A leucine in a loop, flanked by a glycine and an alanine and with an arginine just beyond, marked this site on a mismatch-specific DNA-glycosylase from Alphaproteobacteria. All structures and effects described here came from computation, not from experiment.

Target: MTNPEPSADAALPPPEGPLPDVLGPGLAALFVGFNPGLRSGALGHHYSGRGNQFWRLLADSGLTPRLLRCEEDGLLPSFGLGSTNLVARATASAADLSRAELRAGLPRLARIVETIRPTVLAYTGKGVYLAASGRTEAPWGVQDAPLFNGVTDIVIPSPSGLARLPYGEKLVWYGAVKAEIGRLRA

Starting minibinder, 69 residues: DKLDKLIEKLKDYFDEDAYKDILELRKEISDPEEAIKMIYIDFVSEGVESGDSDSSYDVVSELINNYNN

That leucine, target Leu162, lay against binder Phe14 and Tyr57. The binder's third helix supplied much of the remaining interface, reaching target Leu38, Arg39, Arg50 and Asn52. This design was the first reference, meaning the best so far, on which each round was built.

With binder Phe14 to Leu and Glu46 to Ala, predicted binding went down. Leu14 still rested on target Leu162, but Ala46 lost the glutamate's hydrogen bonds to target Asn52 and Ser160, which looked the likelier cost.

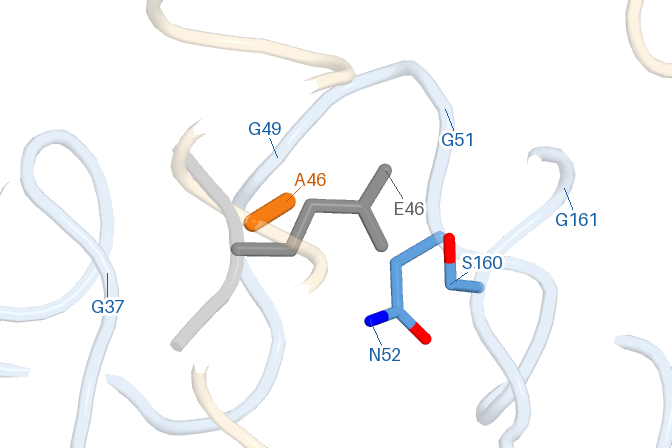
Glu46 to Ala, old side chain gray and new orange, with target residues including Asn52 and Ser160 in blue. Dashes in these pictures mark polar contacts in a single prediction; the discussion ignores those that don't recur across predictions.

As a result of Ser45 to Arg and Glu46 to Tyr, much predicted affinity was lost. On helix 3, the small Ser45 had hydrogen-bonded to the backbone of target Leu38. The variant could not be placed reliably, perhaps because two bulky neighbours would not fit.

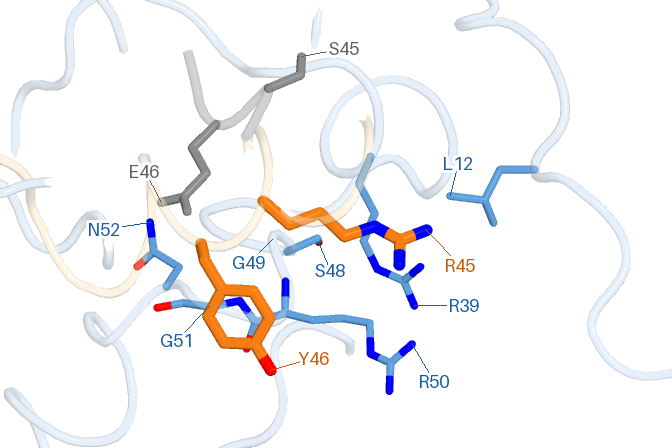
Ser45 to Arg and Glu46 to Tyr, overlaid on the reference pose near target Arg39 and Asn52.

What Phe43 to Tyr and Glu49 to Tyr did was sharply reduce modelled binding. Binder Phe43 had lain against target Arg50 and Gly51, while Glu49 only grazed target Phe34. No dependable complex emerged to show which tyrosine was the trouble.

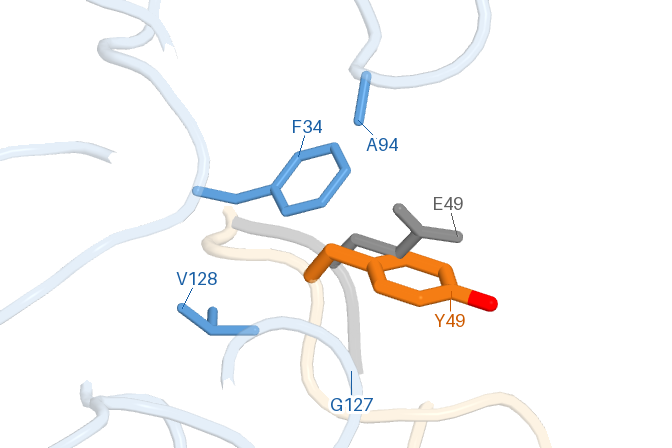
Glu49 to Tyr beside target Phe34, Ala94, Gly127 and Val128.

Ser45 to Leu with Glu46 to Arg was computed to give a far worse binder. Its placement was uncertain, but leucine has no hydroxyl for the serine's hydrogen bond, and arginine reverses the charge that had faced target Asn52 and Ser160.

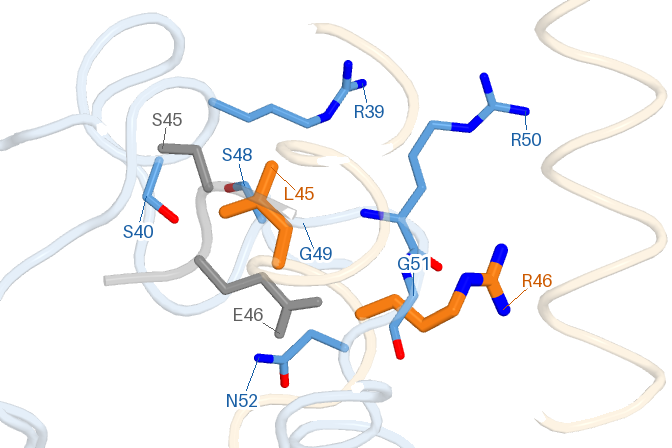
Ser45 to Leu and Glu46 to Arg, superposed on the reference near target Arg39, Arg50 and Asn52.

The variant with Met38 to Glu and Ser56 to Asn behaved in the model as an improved binder. Binder Met38 had no lasting partner, whereas Glu38 formed a salt bridge from helix 3 to target Arg39. In the following loop, Asn56 kept the serine's hydrogen bonds to target Leu162 and Arg164 and added packing against that arginine. Either could have helped, and both entered the reference.

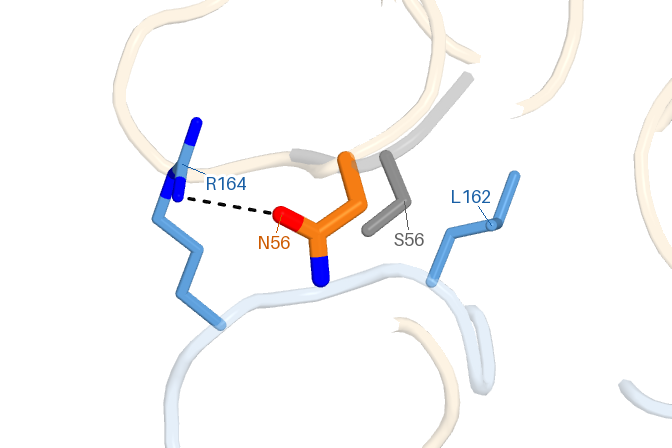
Ser56 to Asn with target Leu162 and Arg164.

The Glu46 to His and Asn56 to Glu variant showed much poorer predicted binding. The replaced residues had hydrogen-bonded to target Asn52 and Arg164, respectively. An acid beside that arginine might sound attractive, yet the pair gave no trustworthy bound structure.

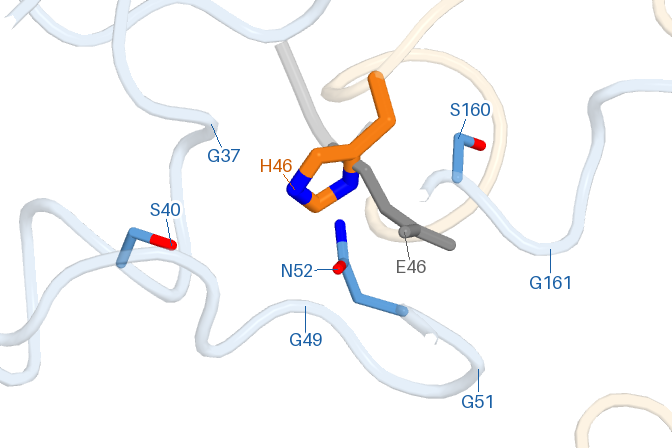
Glu46 to His near target Gly51, Asn52 and Ser160.

With Ile41 to Trp and Ser50 to Leu, computed binding fell steeply. Binder Ile41 had nestled against target Leu12, Leu38 and Arg39, and Ser50 had brushed target Ala94. Extra bulk on helix 3 may have prevented seating, though the geometry remained unresolved.

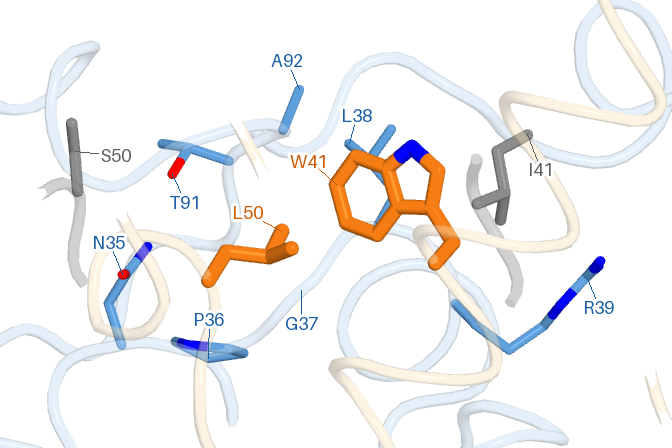
Ile41 to Trp and Ser50 to Leu, laid onto the reference near target Leu38, Arg39 and Ala92.

Through Val48 to Thr and Asp54 to Glu, predicted affinity was gained, and both were kept. Thr48 had no stable contact, and in the binder loop Glu54 met target Lys126, Trp140 and Arg164 just as the aspartate had. Binder Glu46 picked up a hydrogen bond to the backbone of target Leu38, but the changed residues' own contacts did not explain the gain.

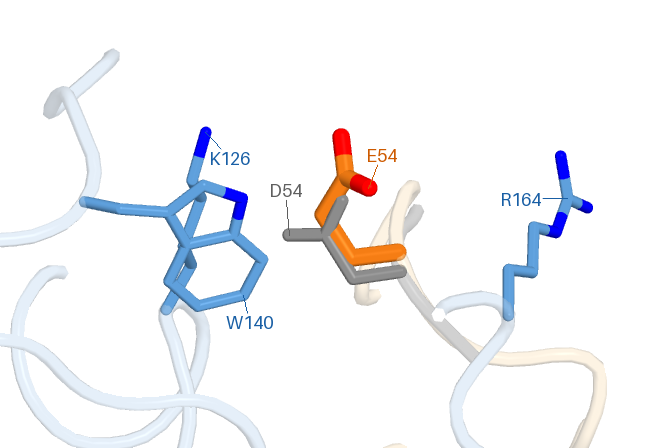
Asp54 to Glu with target Lys126, Trp140 and Arg164.

What Glu38 to Leu and Tyr57 to Arg did, basically, was reduce expected binding. Leu38 in the binder gave up the salt bridge to target Arg39, a plausible cost. On helix 4, Arg57 still touched target Ser93 and Leu162 but lacked the tyrosine's hydrogen bond to the serine, and the binder shifted.

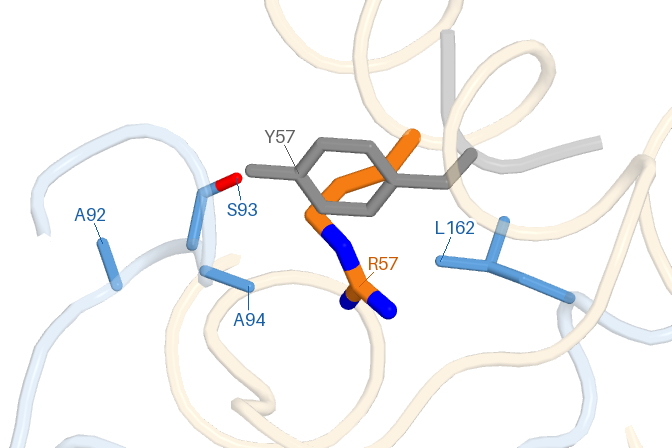
Tyr57 to Arg near target Ser93 and Leu162.

Phe14 to Thr with Glu46 to His came out as a much worse predicted binder. The short threonine scarcely reached target Gly161 and Leu162, where the ring had packed. Histidine lay against target Gly51, Asn52 and Ser160, without the hydrogen bonds that glutamate made in this reference to target Leu38, Arg39 and Ser40. Either loss could have mattered.

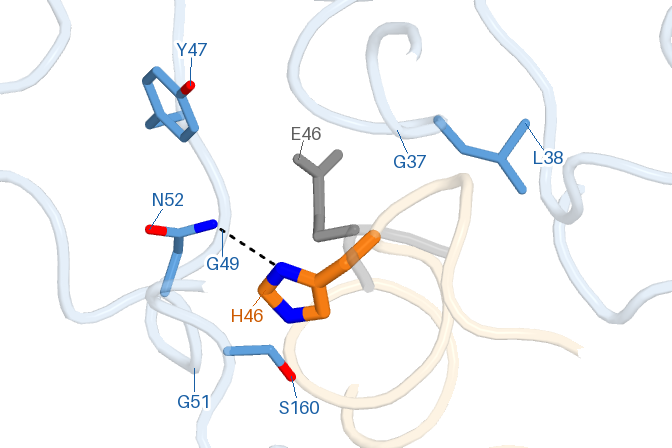
Glu46 to His among target Leu38, Gly51, Asn52 and Ser160.

The variant carrying Gly47 to Ala and Asn68 to Leu was modelled as an improved binder and became the reference. The new methyl group met target Leu162, and alanine may also have steadied helix 3. The binder moved, gaining hydrogen bonds from its Ser45 to the backbone of target Thr91 and Ala92, and from its Glu46 to target Asn52. Position 68, on helix 4, had no persistent target contact before or after.

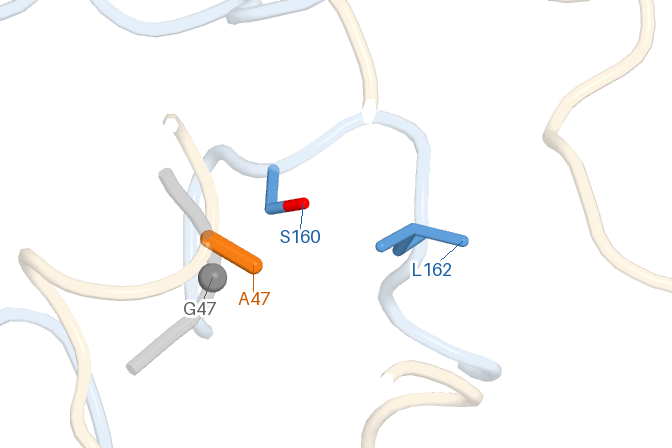
Gly47 to Ala beside target Ser160 and Leu162.

The Asp42 to Asn and Leu68 to Phe variant showed far poorer computed binding. Binder Asn42 retained its main-chain bonds to target Arg50 and Gly51, but the salt bridge to target Arg39 became a hydrogen bond, and binder Glu38 lost its own bridge there. Since Phe68 found no regular partner, the missing charge seemed the better explanation.

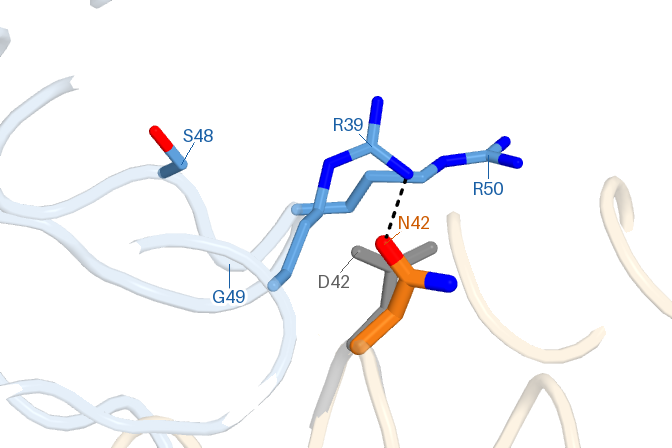
Asp42 to Asn near target Arg39 and Arg50.

When Thr48 to Pro and Ile64 to Ser were made, predicted binding dropped heavily. Binder Thr48 had by now settled against target Asn35, Pro36, Ser93 and Ala94, hydrogen-bonding to the backbone of target Ala92. No convincing complex was found. Proline could have distorted helix 3, while losing Ile64, which made no consistent target contact, could have loosened the fold.

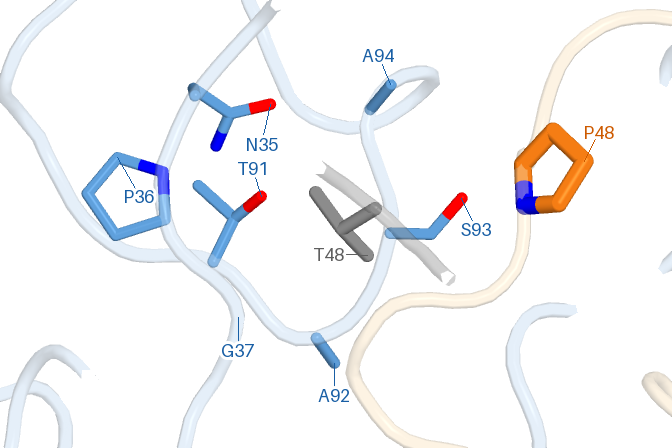
Thr48 to Pro, overlaid on the reference near target Asn35, Ala92 and Ser93.

As a result of Phe14 to Glu and Glu24 to Ile, a great deal of modelled affinity was lost. Glu24, on binder helix 2, had only skimmed target Arg50. Trading a ring for a charge beside target Leu162 was plausibly costly, though there was no reliable structure to confirm it.

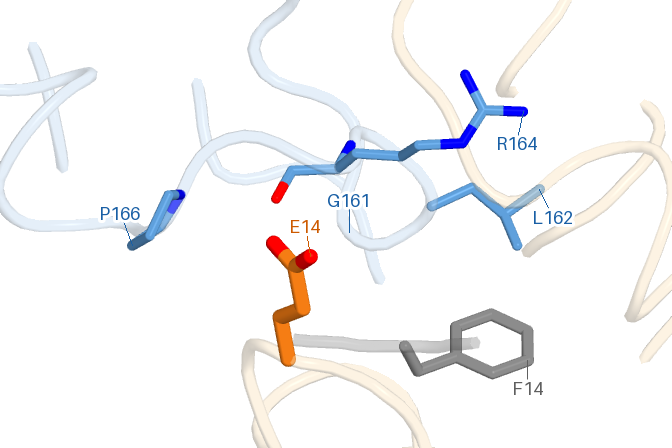
Phe14 to Glu, superposed on the reference near target Gly161, Leu162 and Arg164.

What Leu25 to Tyr and Lys37 to Arg did was greatly weaken predicted binding. Tyr25 reached from helix 2 to pack against target Arg50, while Arg37 lost the lysine's packing against target Ala10. Binder Glu38 and Ile41 also lost their bridge and packing, respectively, with target Arg39, which may have outweighed the new contact.

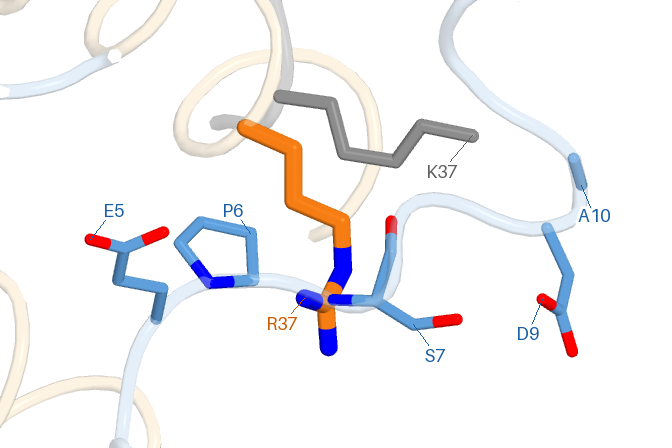
Lys37 to Arg near target Pro6, Ser7 and Ala10.

The variant with Phe14 to Tyr and Asp52 to Gly behaved as a better binder in the prediction, and both changes were retained. Tyr14 covered target Gly161 as well as Leu162, although binder Val44 lost its packing on that leucine. Binder position 52 had no sustained contact either way, but glycine might have eased its loop, so the credit could not be assigned.

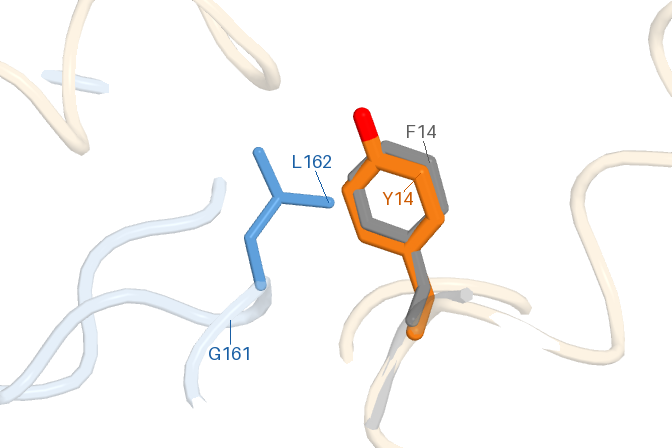
Phe14 to Tyr with target Gly161 and Leu162.

The Phe43 to Asp and Val44 to Ala variant showed much poorer expected binding. It removed the ring lying against target Arg50 and Gly51 and trimmed a side chain near target Leu162. No clear binding mode remained, suggesting that helix 3 needed this hydrophobic bulk for packing or folding.

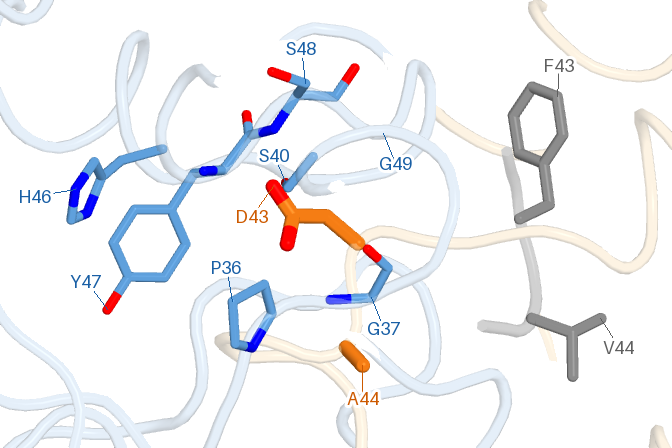
Phe43 to Asp and Val44 to Ala, laid onto the reference near target Gly37, Ser40 and Gly49.

The best design was therefore the one from round sixteen, predicted to bind far better than the start. It carried Phe14 to Tyr, Met38 to Glu, Gly47 to Ala, Val48 to Thr, Asp52 to Gly, Asp54 to Glu, Ser56 to Asn and Asn68 to Leu.

Final design: DKLDKLIEKLKDYYDEDAYKDILELRKEISDPEEAIKEIYIDFVSEATESGGSESNYDVVSELINNYLN

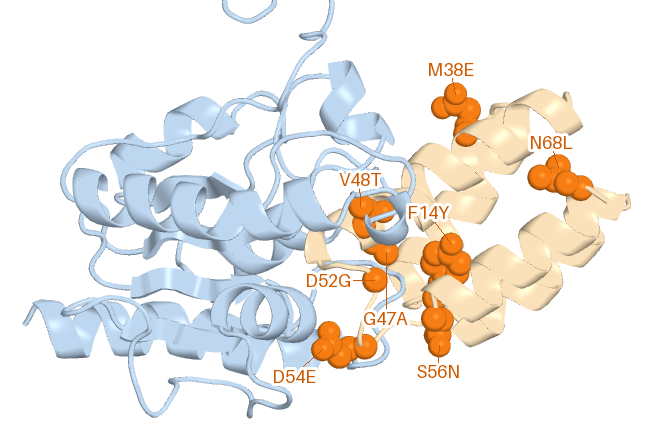
The final complex, target pale blue and binder pale orange, with side chains that differ from the start as orange spheres.

The predictions favored acids facing the target's arginines: binder Glu38 and Asp42 at target Arg39, binder Glu28 at target Arg50, and binder Asp17 at target Arg56. Around target Leu162 they favored nonpolar packing, from binder Tyr14, Tyr57 and Val60, with a small alanine at binder position 47. Binder Glu54 and Asn56 held that same target loop through main-chain hydrogen bonds.

Along binder helix 3, the preferred pattern was hydrophobic Ile41 and Phe43, small hydroxyls at Ser45 and Thr48 to bond with target backbone, and Glu46 reaching target Asn52 and Ser160. In the final model, binder Glu49 and Ser50 also hydrogen-bonded to target Ser40 and Ser158, respectively. Because changes always came in pairs, each single-position preference remained an inference. With that caution, the predictions argued against replacing binder Glu46, neutralizing the acids facing target Arg39, giving up the aromatic rings at binder positions 14, 43 and 57, or putting large side chains or proline on the close-fitting face of helix 3.